Side-chain replacements in a nanobody modeled against a T20D4.11-like domain

The target is a T20D4.11-like domain-containing protein from Caenorhabditis.

Target sequence: MYMNLLIFFGFLVAGSTAKSCIASQGPQAIKCLETFKNVAEAAGNYNLTDPDSTKPTNEVCGKFKRCAPIFACETEPKVTHAVNITILFCDAVGYFTNEFLPCQVKLDSRTTECTRAWDPFPKEIEDKKKMAEIRKEACKNYFGKDNCMREEIIQVCGKESWAGFRKAHLSLNTIIGACDHIDVE

Starting nanobody, numbered sequentially along the chain: EVQLVESGGGVVQPGRSLRLSCAASGFDLSYYNMHWVRQAPGKGLEWIGNILLLDVTLYNPSLKSLVTISRDDSTNTLYLQMNSLRAEDTAIYYCARSHHFFPPKDILRFFDSWGKGTLVTVSS

This is the structural model for those sequences.
């Protein structure tokens, strides 16, 4: 009931709703909201293992980041949360396509049991009970059995590459909510 | 306790329209990404669409022209408007809450709460 607490000297209208802030910014706000929608669509289609998914995502992310300051007038927590989460998603994708890409290429040129078996996002099946067990196991082994992806990345690309990869994936998990817990140092 | 209760299903003739409701309790649905999903007899789950924060709606491209998702914050209720119903729209319709801020690729993975569904049968 946030609208109930702002009734003195006409403060009720001044910044109480997302519509007021967005409406006062006119066509630029409408265009930025469309860009936010485009990021949301890209995020829904995003495939962490497919480089052809990341380039279109980075393009819409660039557009959103440039216009996102338009939302700075919003004080509504759900609006600021939506903007912040969208920027965090875009930063993670940018990391994979800019800073981590050289390491990914090296990892792809190697075929190890760890990299071959790494499947943190297993395909959906109809048996809900079995799917829940599969998902729980995938989350337990998010970075491979016994966190083997850590050792692979450190060996091939170094500790700093592992730190960035870990941070970006944990950020994505916070946003996507795929796993309740990911156990890794 | 988080609960989602769908209603408004039933038998409807082809070409007609139908509005489904999803009453939410135990949380404020305006702060969550809410989804509609359906399952036709003998088929897997099909994502219909969602309503995000900022009241942005996204739809399955194959259903985009036939459906509209909305919500009423004062009654904590999510709606699915379906138009020009066809026999292939016969399904159990579910509303769902997701931890994901964005629409999921894999429906079962990403929903943390959903209801028991409401049956829509499109037949003469």
């Amino acid at each position: 009931m946030y609208m109930n607490l702002l009734i003195f000297f006409g403060f009720l209208v001044a910044g109480s709703t997302a519509k007021s802030c967005i409406a006062s910014q006119g066509p630029q706000a409408i265009k930025c909201l469309e860009t936010f929608k485009n990021v949301a669509e890209a995020a829904g289609n995003y495939n962490l293992t497919d480089p052809d998914s990341t380039k279109p995502t980075n393009e819409v992310c660039g557009k959103f980041k440039r216009c996102a300051p338009i939302f700075a007038c919003e004080t509504e927590p759900k609006v600021t949360h939506a903007v912040n989460i969208t920027i965090l998603f875009c930063d993670a994708v940018g990391y994979f396509t800019n800073e981590f890409l050289p390491c990914q290429v090296k990892l792809d040129s190697r075929t190890t049991e760890c990299t071959r078996a790494w499947d943190p996002f297993p395909k959906e099946i109809e048996d809900k009970k079995k799917m829940a067990e599969i998902r729980k196991e995938a989350c337990k082994n998010y970075f491979g059995k016994d966190n083997c992806m850590r050792e692979e990345i450190i060996q091939v690309c170094g500790k700093e590459s592992w730190a960035g990869f870990r941070k970006a994936h944990l950020s994505l998990n916070t946003i996507i909510g795929a796993c309740d817990h990911i156990d890794v140092e | 306790e988080v609960q989602l209760v769908e209603s408004g299903g039933g038998v409807v003739q082809p070409g007609r329209s139908l509005r489904l409701s999803c009453a939410a309790s135990g949380f404020d649905l305006s702060y969550y990404n809410m989804h509609w999903v359906r399952q036709a007899p003998g088929k897997g789950l099909e994502w219909i669409g969602n309503i995000l924060l900022l009241d942005v709606t996204l739809y399955n491209p194959s259903l985009k022209s036939l459906v509209t998702i909305s919500r009423d914050d004062s009654t904590n209720t999510l709606y699915l408007q379906m138009n020009s119903l066809r026999a292939e729209d016969t399904a159990i319709y579910y509303c769902a809450r997701s931890h994901h801020f964005f629409p999921p690729k894999d429906i079962l993975r990403f929903f943390d709460s959903w209801g028991k569904g409401t049956l829509v049968t499109v037949s003469s």

All structures and effects on binding described here are computed, and none has been tested by experiment.

The first mutant changes serine 30 to aspartate in CDR1, where the serine only grazes target Lys78. It scores about level with the starting nanobody, which remains the working design. Asp30 forms a salt bridge with the lysine, but the pairing brings no net gain, perhaps because water competes for both charges.

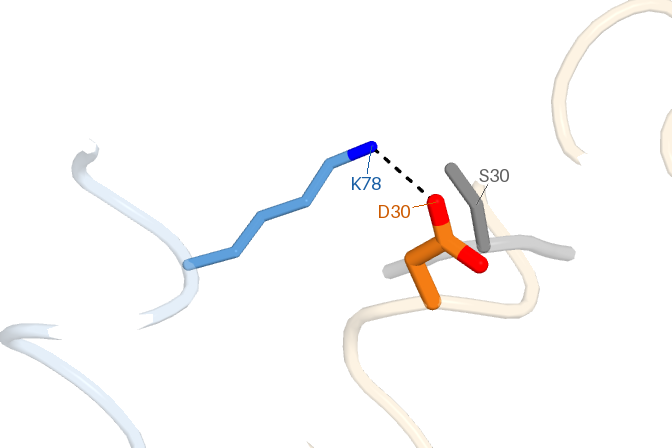
Serine 30 to aspartate beside target Lys78, with the old side chain gray, the new one orange and the target blue. Dashes in these pictures mark polar contacts in a single prediction; some don't hold up in repeat predictions, and the text doesn't count them.

In CDR2, valine 56 to leucine is paired with leucine 58 to valine. Val56 rests on target Phe36 and Lys37, and Leu58 on target Lys37, Ala40 and Glu41. The mutant underperforms in silico and is set aside. It cannot be placed reliably on the target, so no contacts explain the result.

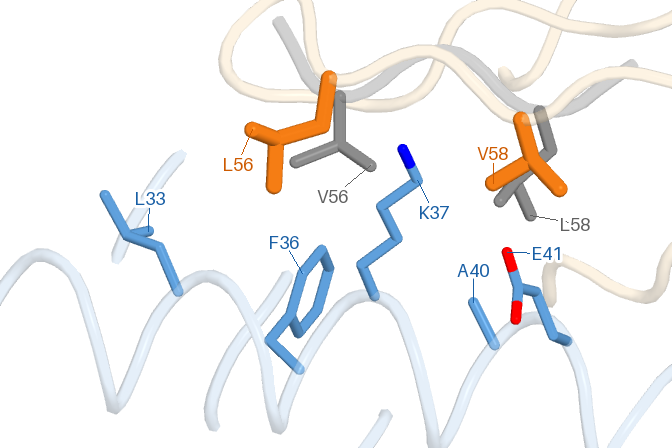
Valine 56 to leucine and leucine 58 to valine, near target Phe36, Lys37, Ala40 and Glu41.

A CDR3 mutant combines arginine 109 to leucine with phenylalanine 110 to leucine. Arg109 touches target Phe121 and the like-charged Arg135 and hydrogen-bonds to the backbone of Pro122, while Phe110 brushes target Ile176 and Ala178. The pair is computed to be roughly neutral and is not kept. The nanobody shifts, setting Leu109 against target Glu124 and Leu110 against Arg135. Relief of charge repulsion may be offset by the lost hydrogen bond.

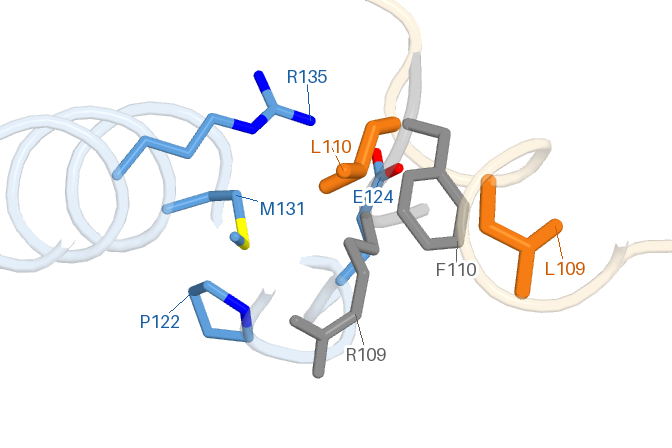
Arginine 109 to leucine and phenylalanine 110 to leucine near target Pro122, Glu124 and Arg135, with the old binder overlaid on the new pose.

Next come leucine 58 to phenylalanine and phenylalanine 101 to methionine. Leu58 lies across target Lys37, Ala40 and Glu41; Phe101 meets target Phe36, Ala82 and Ile85 and shares a backbone hydrogen bond with Ile175. This mutant outperforms the working design in silico and takes its place. Phe58 keeps the leucine's partners, and Met101 leans on target Ile175. The ring may cover the helix more fully, or the flexible methionine may fit more easily, but their contributions cannot be separated.

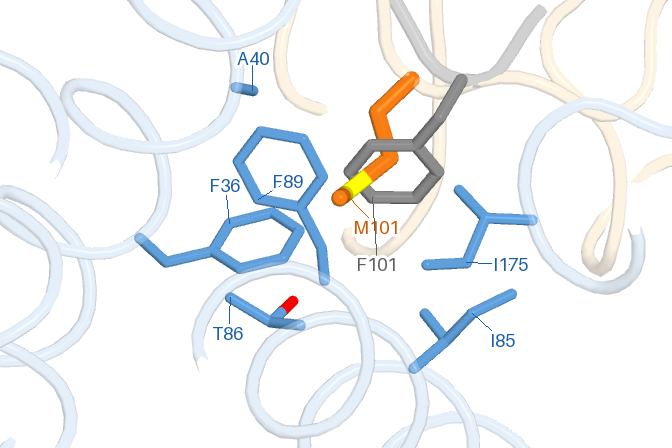
Phenylalanine 101 to methionine near target Phe36, Ile85 and Ile175, with the old binder overlaid on the new pose.

Serine 30 to tyrosine is tried with aspartate 55 to isoleucine. The serine lightly touches target Lys78, and the aspartate has no consistent target partner. The mutant scores far below the working design and is dropped. No dependable bound arrangement emerges, leaving the cause unknown, although positions with little target contact can still help shape a loop.

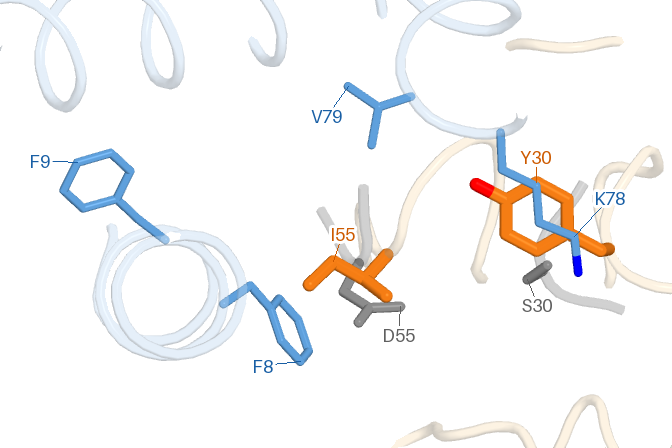
Serine 30 to tyrosine and aspartate 55 to isoleucine, with target Phe8, Phe9, Lys78 and Val79.

Another mutant joins serine 30 to glycine with phenylalanine 110 to tyrosine. Ser30 skims target Lys78, and Phe110 now lies against target Ile176. The combination is computed to be favorable and becomes the working design. Gly30 stays at the margin, while Tyr110 settles on target Ala178. Binder Asp28 also gains a salt bridge to Lys78, and binder Leu53 reaches target Ile85. Glycine may let CDR1 adjust, and tyrosine's hydroxyl may suit a partly exposed site; either could account for the gain.

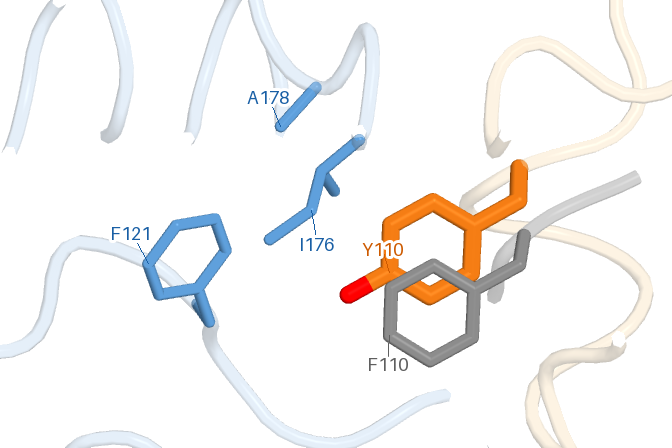
Phenylalanine 110 to tyrosine, with target Phe121, Ile176 and Ala178.

Leucine 53 to proline is then combined with phenylalanine 58 to valine. Leu53 sits against target His81, Ala82 and Ile85, and Phe58 against target Lys37, Ala40 and Glu41. In silico the mutant underperforms by a wide margin, and it is discarded. Of those partners, Pro53 retains only Ala82 and Val58 only Glu41. Both smaller residues probably leave helical surface uncovered.

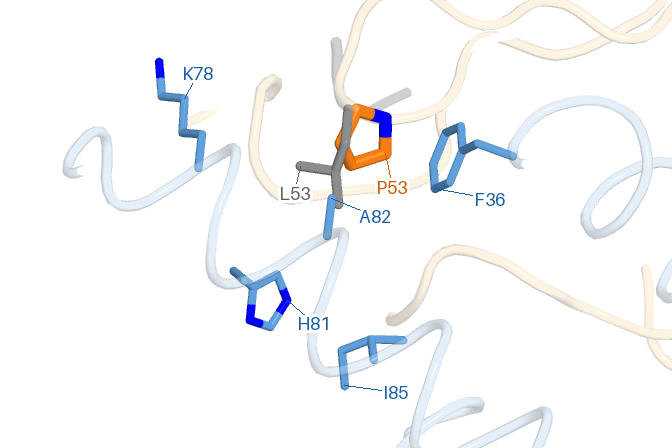
Leucine 53 to proline, with target His81, Ala82 and Ile85.

A single replacement, histidine 99 to arginine, alters a residue that touches target Gly177 and hydrogen-bonds to its backbone. The mutant scores above the working design and succeeds it. Arg99 lies along target Ala178, hydrogen-bonds to the backbone of Cys179 and forms a salt bridge with Asp180. The gain belongs to this replacement alone, probably because arginine carries a positive charge and hydrogen-bond donors farther along the target loop than histidine can reach.

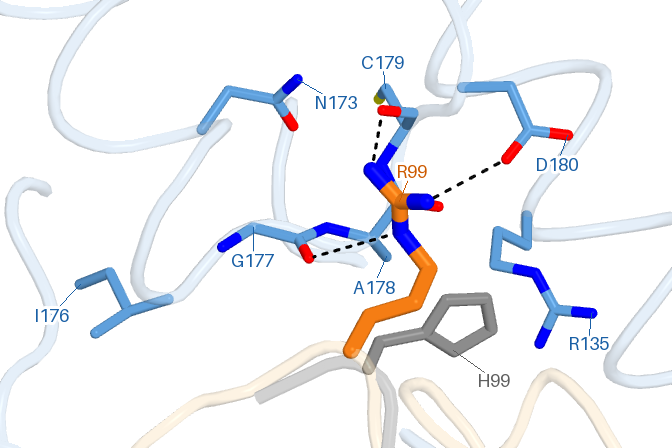
Histidine 99 to arginine, with target Gly177, Ala178, Cys179 and Asp180.

Leucine 29 to phenylalanine accompanies leucine 53 to proline in the next mutant. Leu29 makes no lasting target contact, whereas Leu53 covers target His81, Ala82 and Ile85. The pair is computed to be strongly unfavorable and is not adopted. Phe29 finds no partner, and Pro53 keeps only Ala82. Binder Asp28 loses its salt bridge and binder Met101 its backbone hydrogen bond, suggesting a disturbance that spreads across the loops.

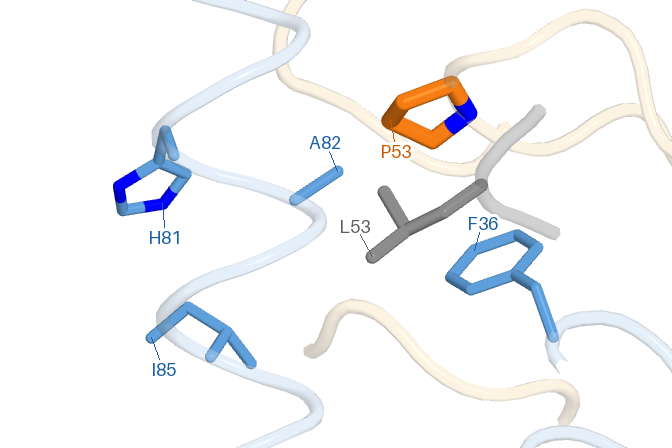
Leucine 53 to proline, beside target Phe36, His81, Ala82 and Ile85.

Histidine 100 to phenylalanine is tested with phenylalanine 111 to leucine. His100 contacts target Ile176, and Phe111 has no regular contact with the target. The result is essentially a tie in silico, so the working design stands. Phe100 spans target Ile175 and Ile176, and Leu111 remains unengaged. Binder Arg99 loses its salt bridge to target Asp180, which may cancel the added nonpolar contact.

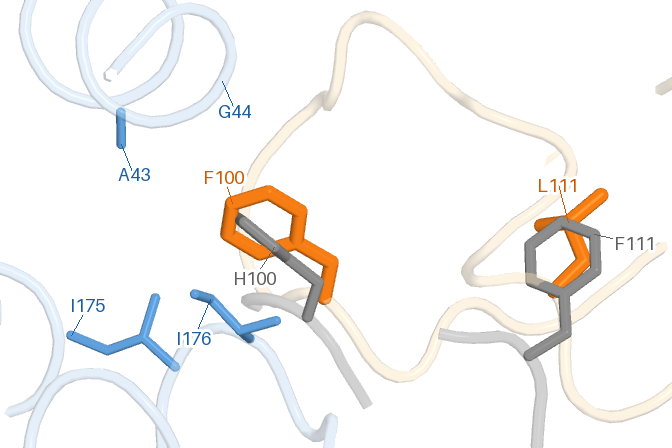
Histidine 100 to phenylalanine and phenylalanine 111 to leucine, with target Ile175 and Ile176.

Leucine 53 to proline is next paired with proline 104 to arginine. Leu53 rests on the target helix bearing His81, Ala82 and Ile85, and Pro104 just reaches target Gly44. This mutant scores below the working design and is left behind. Arg104 hydrogen-bonds to the backbone of target Ala43, but Pro53 only grazes target Phe36 and Ala82, and binder Met101 parts from target Ile175. The new bond apparently does not repay these losses.

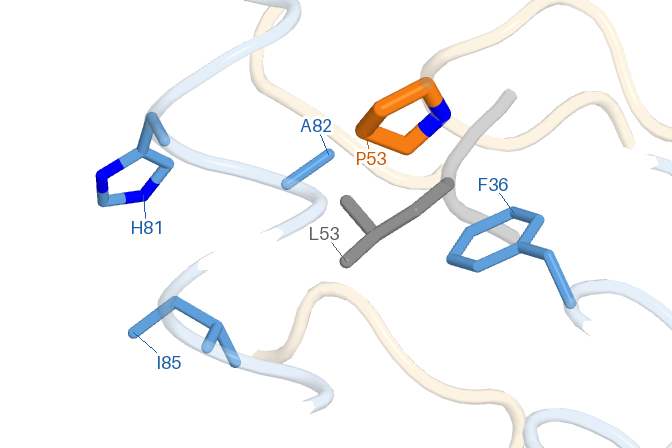
Leucine 53 to proline, among target Phe36, His81, Ala82 and Ile85.

Valine 56 to tryptophan comes with lysine 105 to serine. Val56 contacts target Phe36 and Lys37, while Lys105 brushes target Gly44 and Asn45. The mutant underperforms heavily in silico and is not retained. Trp56 keeps the valine's partners, and Ser105 touches Gly44 and hydrogen-bonds to the backbone of target Tyr46. However, the nanobody shifts, bringing its framework against target Ile125 and Glu126 and drawing its own Tyr31 and Leu53 off target His81. The bulky indole may force this movement, though the serine could contribute.

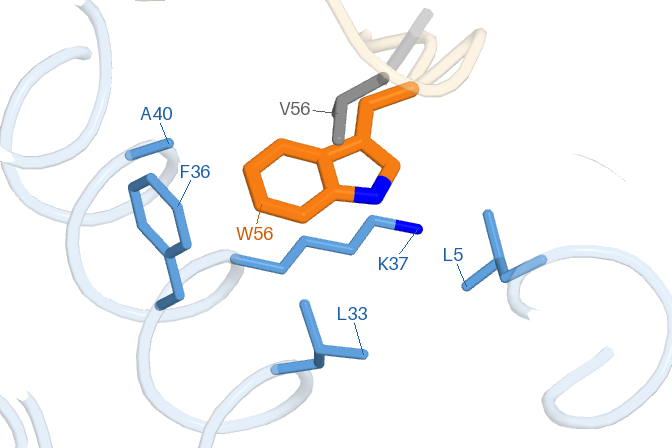
Valine 56 to tryptophan, with target Leu33, Phe36, Lys37 and Ala40.

Leucine 53 to proline is also made alone, at the position facing target His81, Ala82 and Ile85. It is computed to be unfavorable, and leucine stays. Pro53 makes only glancing contact with target Phe36 and Ala82, and binder Met101 again separates from target Ile175. Proline is thus enough to impose a predicted cost, probably because it lacks leucine's reach and constrains the CDR2 backbone.

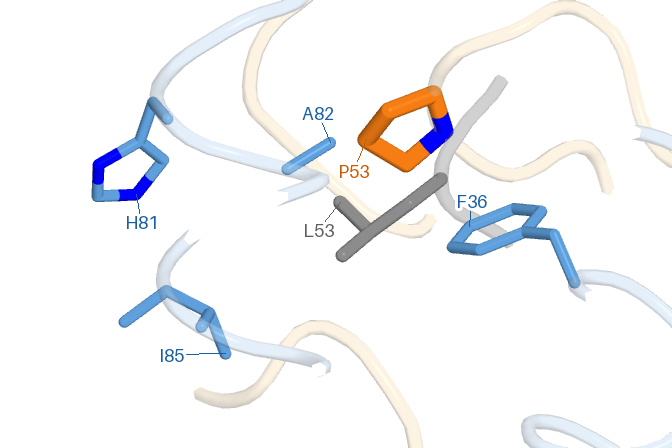
Leucine 53 to proline, shown with target Phe36, His81, Ala82 and Ile85.

Leucine 53 to serine is combined with arginine 99 to valine. Leu53 occupies the same helical patch, and Arg99 engages target Ala178, Cys179 and Asp180. The mutant scores far below the working design, which is unchanged. Ser53 scarcely meets target Ala82, and Val99 merely brushes target Gly177. Both appear too short for their sites, and valine can supply neither arginine's charge nor its side-chain hydrogen bonds.

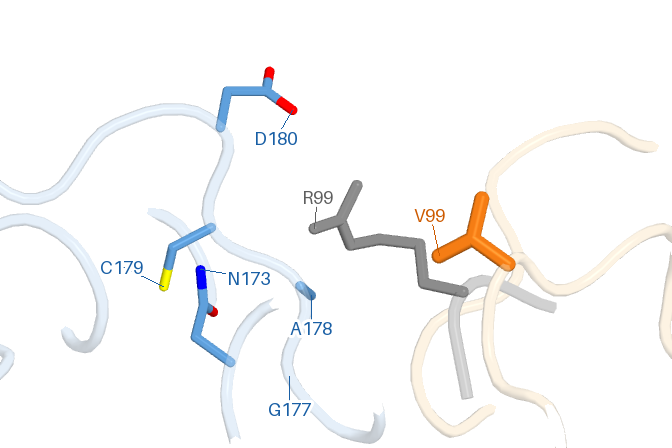
Arginine 99 to valine, with target Gly177, Ala178, Cys179 and Asp180.

Proline 104 to isoleucine is tried with tyrosine 110 to valine. Pro104 grazes target Gly44, and Tyr110 lies over target Gly177 and Ala178. These replacements are computed to be highly unfavorable, and neither is kept. Ile104 finds target Ile176, but Val110 leaves the tyrosine's site and only skims target Glu124 and Arg135. Losing the ring's broad surface, the proline's restraint on CDR3, or both may be responsible.

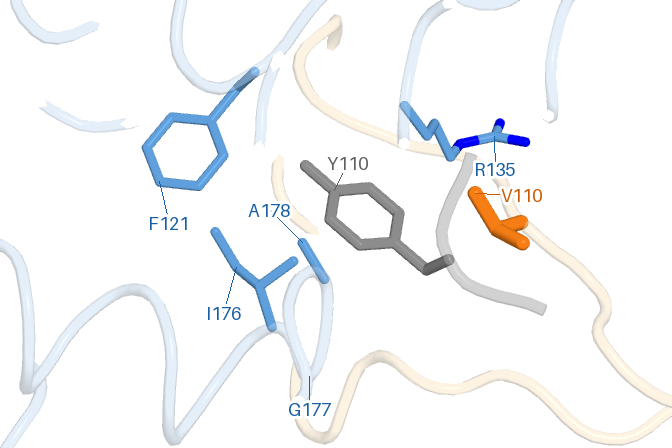
Tyrosine 110 to valine, with target Arg135, Gly177 and Ala178.

The best design overall carries serine 30 to glycine, leucine 58 to phenylalanine, histidine 99 to arginine, phenylalanine 101 to methionine and phenylalanine 110 to tyrosine. It far outperforms the starting nanobody in silico, and its interface is predicted with confidence.

Final sequence: EVQLVESGGGVVQPGRSLRLSCAASGFDLGYYNMHWVRQAPGKGLEWIGNILLLDVTFYNPSLKSLVTISRDDSTNTLYLQMNSLRAEDTAIYYCARSRHMFPPKDILRYFDSWGKGTLVTVSS

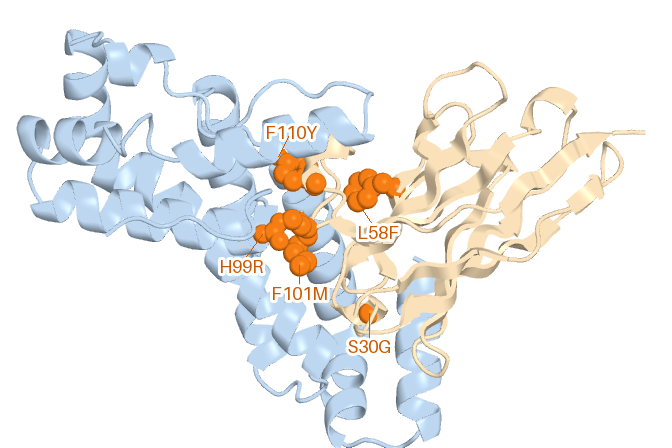
The whole final complex, with the target pale blue, the binder pale orange and side chains that differ from the start as orange spheres.

The predictions favor a binder that covers the target's helices with nonpolar side chains. Binder Leu52, Leu54 and Val56 gather around target Phe36, binder Leu53 fits against target His81, Ala82 and Ile85, and binder Phe102, never varied, bridges the helices. Along the target loop from Gly177 to Asp180, they favor a long, positively charged residue at binder position 99. Leu53 and Arg99 have the clearest support, since single replacements test both. Aromatic rings at binder positions 58 and 110, methionine at 101 and glycine at 30 are favored too, but only on the evidence of paired changes.

The same predictions argue against proline at binder position 53 and, less certainly, against serine there, valine at 58, 99 or 110, and side chains larger than valine at 56. They tend to reward a new contact only when the helical packing and the hold on the target loop are preserved.